# Recognition of a LuxR family regulator by a helical minibinder

The target is a LuxR family transcriptional regulator from Rhizobium, and the sequence used here may represent a single domain of it.

Target sequence: MKIAMLSPFERTCLHWISRGWTVADIALIEGKDTAEIQACVERAVISLNADSVEQALEKMKLTRSD

Starting binder, 90 residues: SLAEEIINLLKKGAKLAMQLYKEKKRTGSTKSKRYQKLKREFEKVMRKVSSKLSKFKAQAKSGEEKAIVETLRKMMKALLQALDRIEESN

Folding the sequences together gives this model.
């Protein structure tokens, strides 16, 4: 079974993106700098071996297998 | 004031979240047309909150104003998380 390599915060950031929030909005929601959020999203994309945020979201959805 | 506008929007968001909860409880699903309409309105309200709170944060100078910003941010996040919990409860 493929185990998700995302930290809880990385999952949170991708979750907000999947809801249509921008990096700037996520920074506000989470009380962090936009640079921190951008770096977090980039790490999440790399950890999921994705070529884009959109692909990362698709892979994250699949790793939530029931 | 901007803080009052944000509070009023958060109150509206809270009412919509309660309506979403009741609608899911009524139908057992998030797929009804009424649920989806309420969800779109909730999201519209919360995007207004985000926009206005970003503006208020930029204007905040005093410690009191900054504390108000932090309180409103936590309320915004709590309402967004409340929707998540509604959609995850089954």
């Amino acid at each position: 079974m493929k185990i998700a390599m995302l930290s809880p915060f990385e999952r949170t950031c991708l979750h907000w993106i999947s809801r249509g929030w921008t990096v700037a909005d996520i920074a506000l929601i989470e009380g962090k700098d936009t640079a921190e959020i951008q770096a977090c999203v980039e790490r999440a994309v790399i950890s999921l071996n994705a070529d884009s945020v959109e692909q990362a979201l698709e892979k994250m959805k699949l790793t939530r297998s029931d | 004031s901007l803080a009052e506008e944000i509070i009023n929007l958060l109150k509206k968001g809270a009412k919509l979240a309660m309506q979403l909860y009741k609608e899911k409880k009524r139908t057992g699903s998030t797929k009804s047309k009424r649920y989806q309409k309420l969800k779109r309105e909730f999201e519209k309200v919360m995007r207004k909150v985000s926009s206005k709170l970003s503006k208020f944060k930029a204007q905040a100078k005093s410690g009191e104003e900054k504390a108000i910003v932090e309180t409103l941010r936590k309320m915004m996040k709590a309402l967004l998380q409340a929707l998540d919990r509604i959609e995850e409860s089954n």

The target's site comprises H15, W16, R19, D25, L28, I29 and E30 in helices, with W21 and G31 in loops. It presents a mixture of aromatic, aliphatic and charged groups to helices 2 and 3 of the binder.

All structures and outcomes are computed rather than measured, with each effect judged by comparing predicted interfaces. Each variant is made from the working design, the best binder so far, and its replacements are kept only if it improves on that design.

## 1. E43H/K77E/L80V

Due to E43H/K77E/L80V, the predicted interaction is severely undermined. In the starting design, binder K77 forms a salt bridge with target E30, L80 rests against target W16, W21 and I29, and E43 grazes target R19. The variant has no reliable placement. Charge repulsion at position 77 and a smaller hydrophobic group at 80 are both plausible causes.

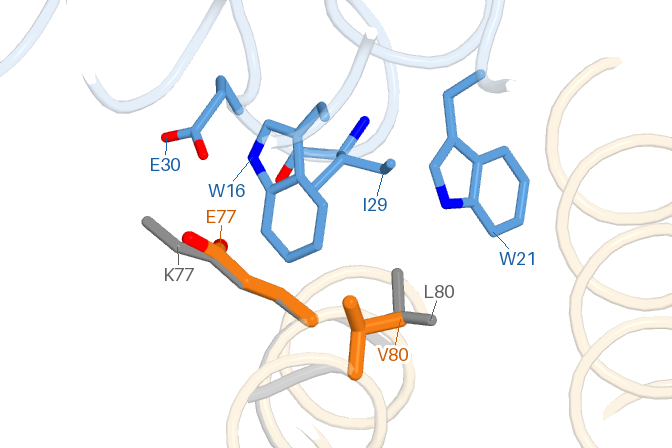
K77E/L80V overlaid on the earlier pose, with old side chains gray, new ones orange, and target W16, W21, I29 and E30 blue. Here and below, any dashes link polar atoms that lie close in one sampled model; the text follows the consensus of the predictions, so the two can differ.

## 2. R47N/M76A/K77T

Upon R47N/M76A/K77T, the complex is expected to form far less readily. Binder R47 normally hydrogen-bonds to the backbone of target R19 and G20 while lying against target W21, and binder M76 covers target W21 and I29. All three new side chains are shorter and may fail to reach their partners, although no dependable structure emerges to show this.

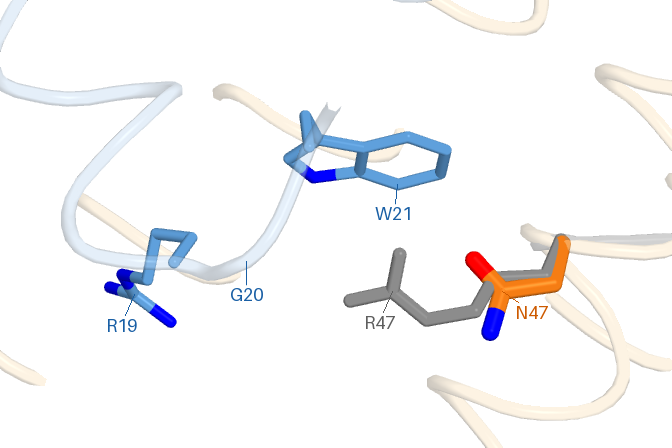
R47N overlaid on the earlier pose, beside target R19, G20 and W21.

## 3. K39D/S50M

The binder is changed by K39D/S50M, with essentially no net effect on predicted binding. Aspartate removes a positive charge near target R19 but finds no steady partner. Methionine gives up the serine's hydrogen bond to target D25 and spreads over target W21, D25, L28 and I29, while binder M46 loses its packing against target W21. Gains and losses may cancel, and the starting design stays.

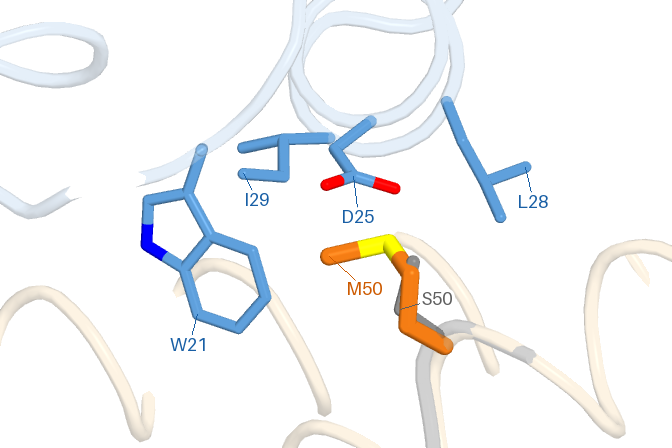
S50M with target W21, D25, L28 and I29.

## 4. K57R/R73L/L80A

In terms of predicted binding, K57R/R73L/L80A makes the binder far inferior to the working design. Binder K57 only brushes target L28, but R73 lies along target L28, I29 and G31 and hydrogen-bonds to the I29 backbone. A leucine side chain cannot donate that bond, and alanine at 80 offers little hydrophobic surface. Either loss could explain why the variant's position is unresolved.

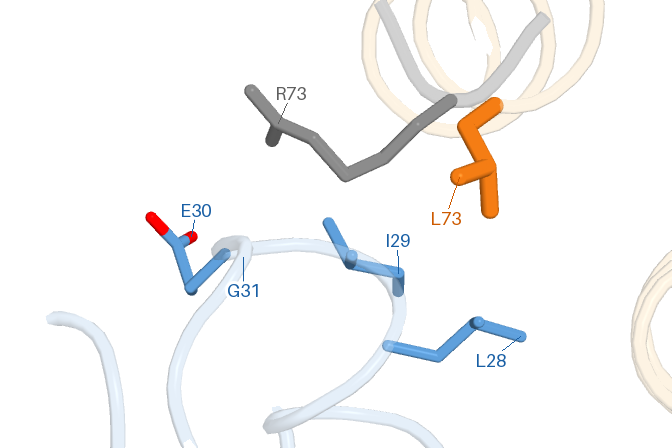
R73L with target L28, I29, E30 and G31.

## 5. L53F/S54Y/L83Q

Following L53F/S54Y/L83Q, the modelled complex is much less stable. Beforehand, binder L53 sits against target L28, while S54 and L83 lightly touch target L28 and R19, respectively. Two neighbouring aromatic rings might crowd target L28, but the variant's geometry is too uncertain to confirm this.

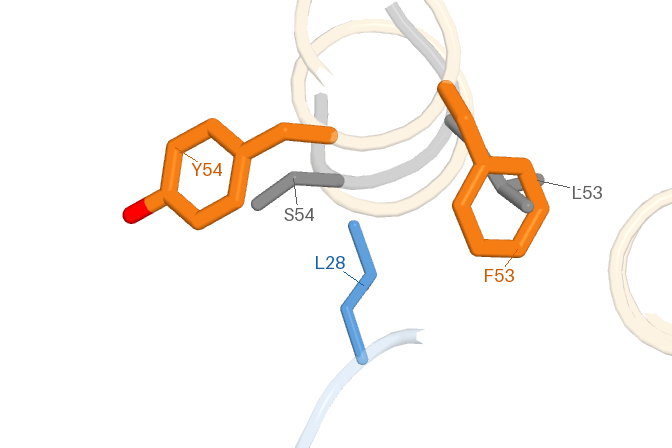
L53F/S54Y with target L28.

## 6. R47M/E87Q

Due to R47M/E87Q, the computed interaction is greatly weakened, and no clear binding mode remains. Both replacements roughly preserve shape while removing charge. Methionine lacks the donors with which R47 holds the target backbone, and glutamine cannot reproduce the salt bridge from E87 to target R19. Shape alone therefore seems insufficient at one or both positions.

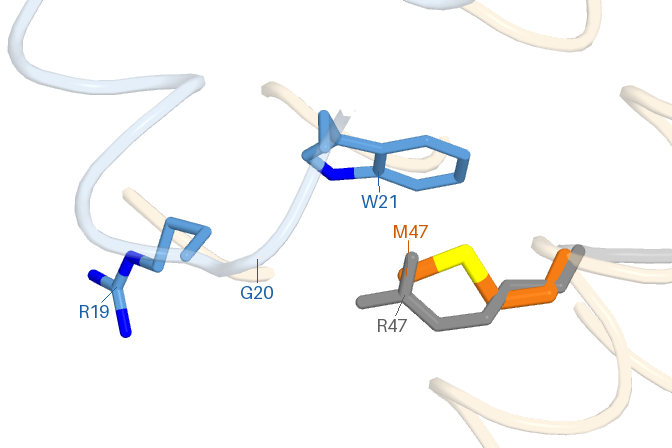
R47M with target R19, G20 and W21.

## 7. K39R/R47G/R73W

Upon K39R/R47G/R73W, the complex is predicted to form much less readily. Position 39 remains positive near target R19, and both arginines that bond to the target backbone disappear. Glycine may also loosen helix 2. Without a trustworthy arrangement of the chains, these explanations remain inferences.

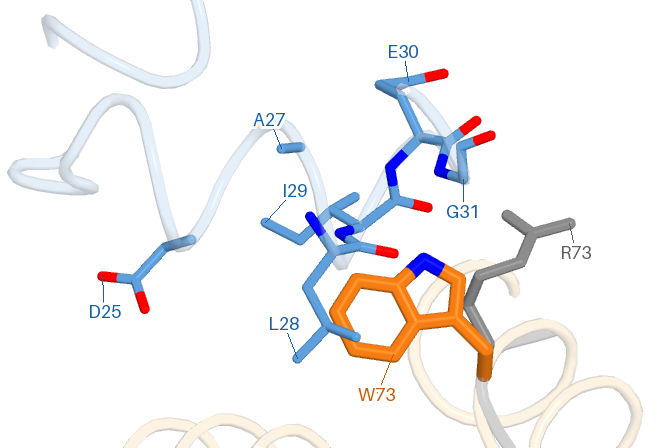
R73W overlaid on the earlier pose, near target L28, I29, E30 and G31.

## 8. M46E/K77L/E87A

The binder is changed by M46E/K77L/E87A, and what follows for predicted binding is severe impairment. Leucine and alanine cannot maintain the salt bridges to target E30 and R19, and glutamate puts a charge where M46 meets the ring of target W21. Any of these may contribute to the lack of a settled pose.

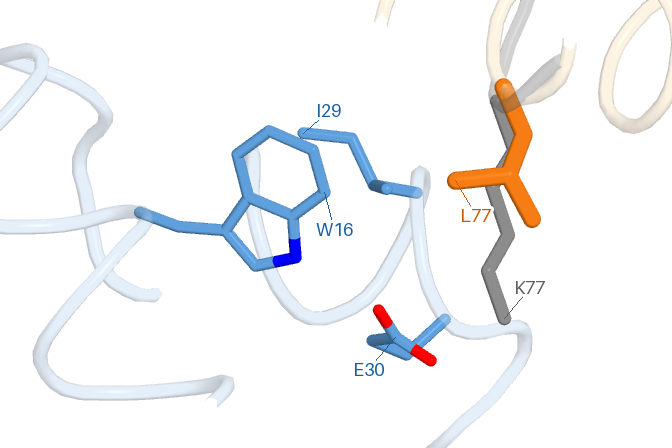
K77L overlaid on the earlier pose, near target W16, I29 and E30.

## 9. S50V/K55R

In terms of predicted binding, S50V/K55R makes the binder superior to the working design. Valine packs against target W21 and D25, though the serine's hydrogen bond to D25 is lost and binder M46 draws away from target W21. Position 55 has no steady contact before or after. A compact nonpolar group plausibly suits the tryptophan better than a hydroxyl, but an indirect effect of R55 cannot be excluded. Both replacements enter the working design.

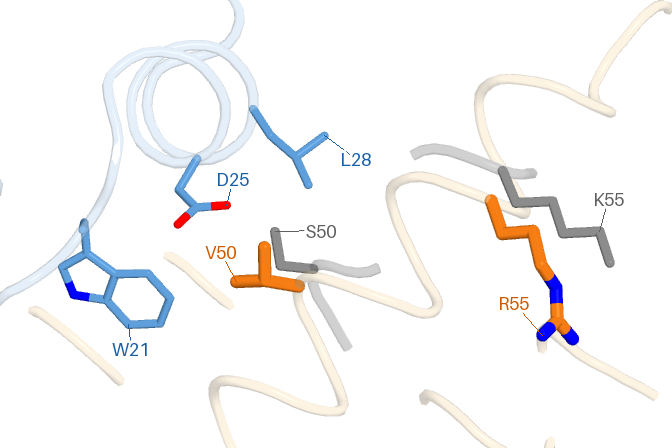
S50V/K55R with target W21, D25 and L28.

## 10. R73F/K77D/L80Y

Following R73F/K77D/L80Y, the complex is expected to be far less stable, and its structure is ill defined. Phenylalanine cannot supply the arginine's bond to the backbone of target I29, aspartate would face the like charge of target E30, and tyrosine may be too bulky for the space beside target W16 and W21.

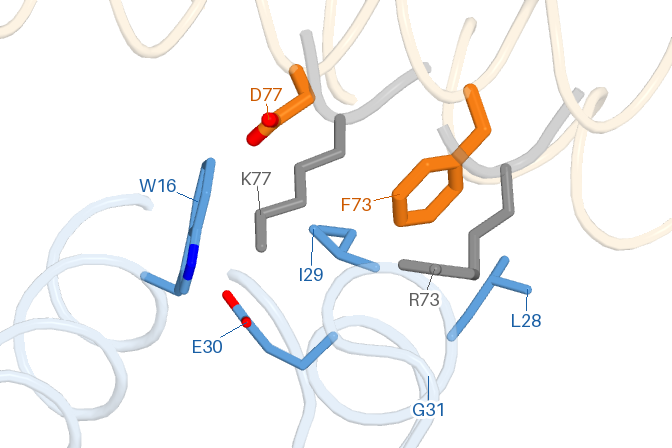
R73F/K77D with target W16, L28, I29, E30 and G31.

## 11. V50I/K77Y

Due to V50I/K77Y, the modelled interaction is undermined. Isoleucine extends the packing of position 50 to target L28 and I29. Tyrosine reaches target W16 but exchanges the salt bridge to target E30 for a hydrogen bond. The wider contact may not repay the lost charge pair, although the two replacements are not tested separately.

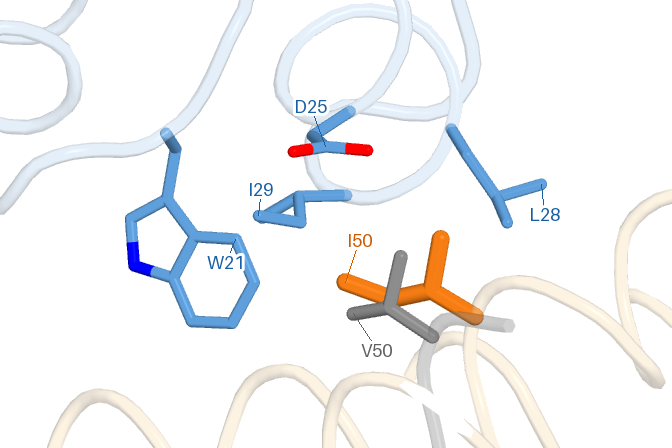
V50I with target W21, D25, L28 and I29.

## 12. S54E/K57R/E87R

Upon S54E/K57R/E87R, the complex is computed to form less readily. Binder positions 54 and 57 remain at the fringe of target L28. The new R87 lies against target R19 and D66, placing a positive charge beside R19 where there was a salt bridge. This reversal is the likeliest cause.

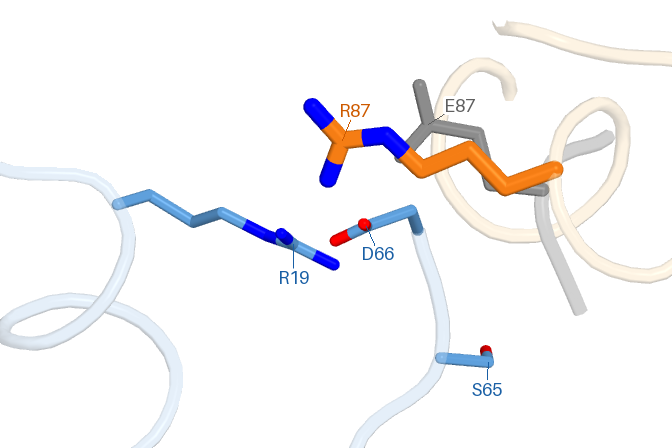
E87R with target R19, S65 and D66.

## 13. R47A/R73K/E87W

The binder is changed by R47A/R73K/E87W, and predicted binding is heavily impaired. No credible complex results. Alanine cannot reach the backbone of target R19 and G20, and tryptophan offers R19 no opposite charge. Lysine retains the charge at binder position 73, but whether it can stand in for arginine is obscured by the other changes.

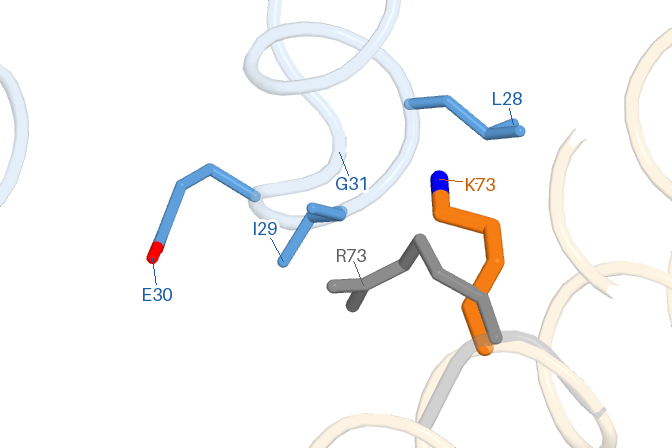
R73K overlaid on the earlier pose, beside target L28, I29, E30 and G31.

## 14. M46R/R47E/E87P

In terms of expected binding, M46R/R47E/E87P leaves the binder far below the working design, with no well-defined placement. Binder M46 only skims target W21 at this stage, so suspicion falls more on the others. Glutamate cannot donate the hydrogen bonds of R47, and proline removes a salt-bridge partner of target R19 while possibly distorting the end of helix 3.

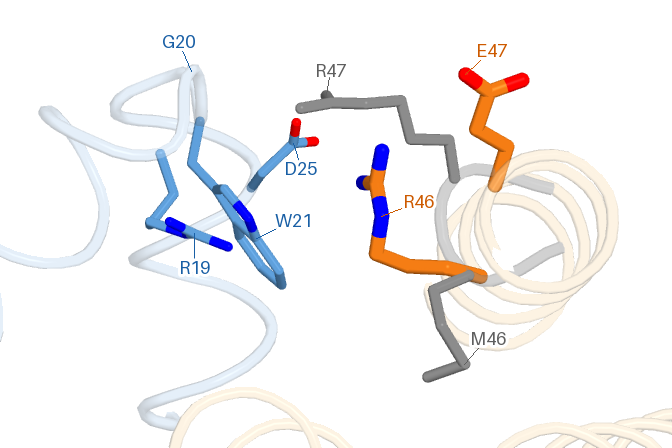
M46R/R47E with target R19, G20, W21 and D25.

## 15. E43M/R47I/L53D

Following E43M/R47I/L53D, the predicted complex is much less stable, and its contacts cannot be read reliably. Binder E43 has no steady partner to lose. Isoleucine, however, forfeits the bonds from position 47 to the target backbone, and aspartate would press a charge against hydrophobic target L28. Both are probably costly.

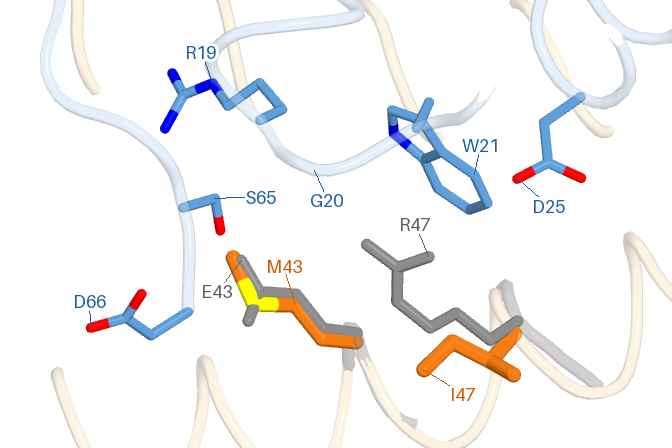
E43M/R47I overlaid on the earlier pose, near target R19, G20, W21 and D25.

## 16. S54A/M76L/Q81L

Due to S54A/M76L/Q81L, the predicted interaction is reinforced. Binder L81 meets target W16 as the glutamine does, but with a wholly nonpolar side chain that may suit the ring better. A54 still only grazes target L28, though alanine generally favors a helix. L76 makes less contact than the methionine, which packs against target L28 and I29, so contacts alone do not explain its role. All three replacements are carried forward.

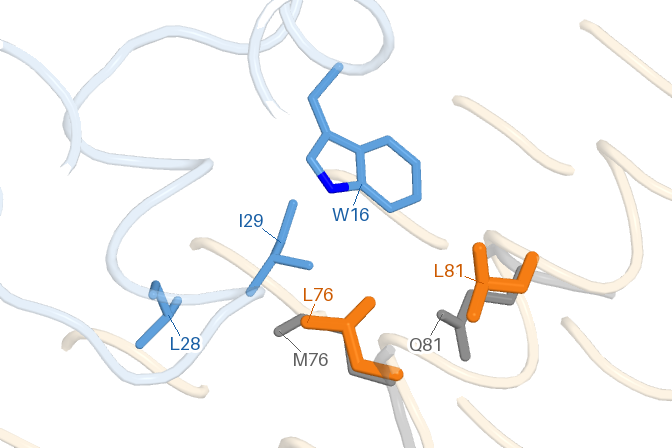
M76L/Q81L with target W16, L28 and I29.

## 17. K39R/L76M/L80I

Upon K39R/L76M/L80I, the complex is expected to form far less readily. Binder R39 keeps a like charge near target R19, M76 regains target L28 and I29, and I80 retains target W16, W21 and I29. Binder D84 stops packing against target H15, yet gains a hydrogen bond to target W16, and binder R73 and K77 also add contacts. These shifts do not account for so large a decline. The β-branched isoleucine may fit the helix or the site poorly, but its effect is not isolated.

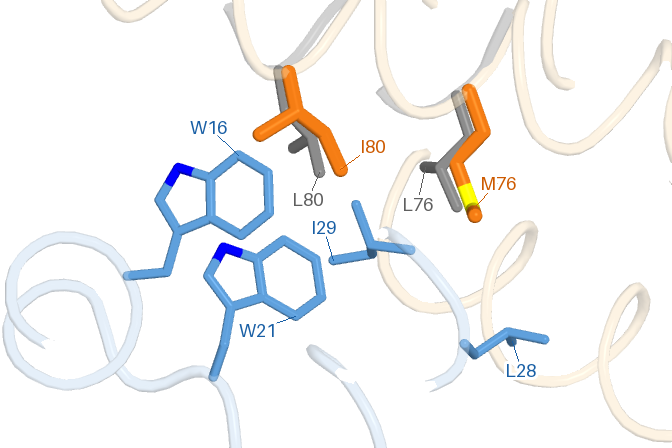
L76M/L80I with target W16, W21, L28 and I29.

## 18. K77A/D84F

The binder is changed by K77A/D84F, and what follows for modelled binding is impairment. Alanine loses the salt bridge to target E30 and scarcely reaches target I29. Phenylalanine lies against target T12 and H15 but gives up the aspartate's hydrogen bond to H15 and salt bridge to target R19. Binder V50 and L81 also lose their packing against target L28 and W16, respectively. New contacts, including a salt bridge from binder E43 to target R19, apparently do not compensate.

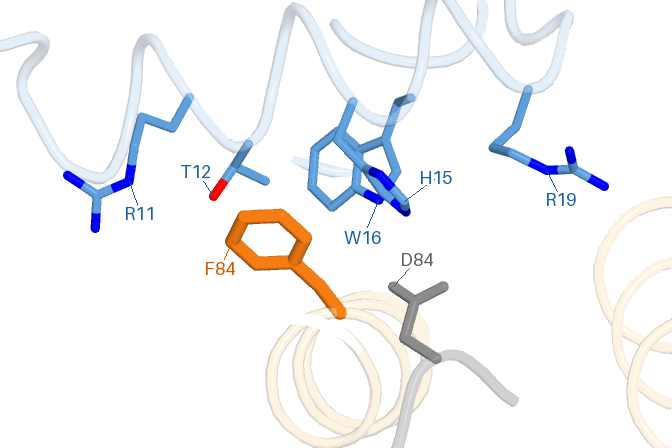
D84F with target T12, H15, W16 and R19.

## 19. E43M/K44S/K48Q

In terms of predicted binding, E43M/K44S/K48Q makes the binder superior to the working design, and all three replacements are kept. Binder M43 reaches target W21, whereas the glutamate has no steady contact, and binder L83 settles against target R19. Positions 44 and 48 remain without a stable partner. Added cover for the tryptophan is a plausible cause, though the altered surface charge may contribute. The presence of E43M here suggests that variant 15 suffers mainly from its other replacements.

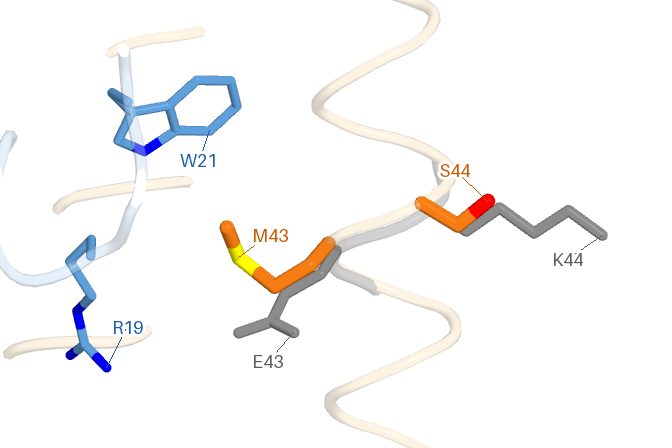
E43M/K44S with target R19 and W21.

## The resulting design

Variant 19 is the best overall, with a confidently modelled interface and predicted binding far better than at the start. It carries E43M/K44S/K48Q/S50V/S54A/K55R/M76L/Q81L.

Final sequence: SLAEEIINLLKKGAKLAMQLYKEKKRTGSTKSKRYQKLKREFMSVMRQVVSKLARFKAQAKSGEEKAIVETLRKMLKALLLALDRIEESN

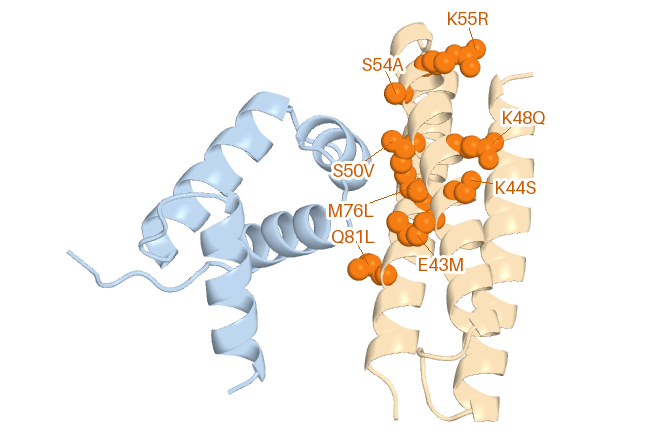
The whole final complex, with the target pale blue, the binder pale orange, and side chains that differ from the start shown as orange spheres.

## What the target asks of a binder

The predictions favor nonpolar cover for the target's tryptophans and their aliphatic neighbours. Binder M43, M46 and V50 gather around target W21, V50 and L53 meet target L28, L80 spans target W16, W21 and I29, and L81 rests on target W16. Extra bulk shows no clear benefit at position 50, and every variant that replaces L80 fares far worse.

Around this patch, they favor complementary polar groups: lysine at 77 for target E30, aspartate at 84 for target H15 and R19, and glutamate at 87 for target R19. Arginine is preferred at 73, where it bonds to the backbone of target I29, and at 47, where it lies against target W21, although its earlier backbone bonds are not evident in the final model.

Because replacements always come in groups, these assignments are inferences. Taken together, the predictions argue against removing either arginine, neutralizing or reversing the salt bridges, placing charges on the hydrophobic patch, and trading a charge pair for a larger aromatic surface.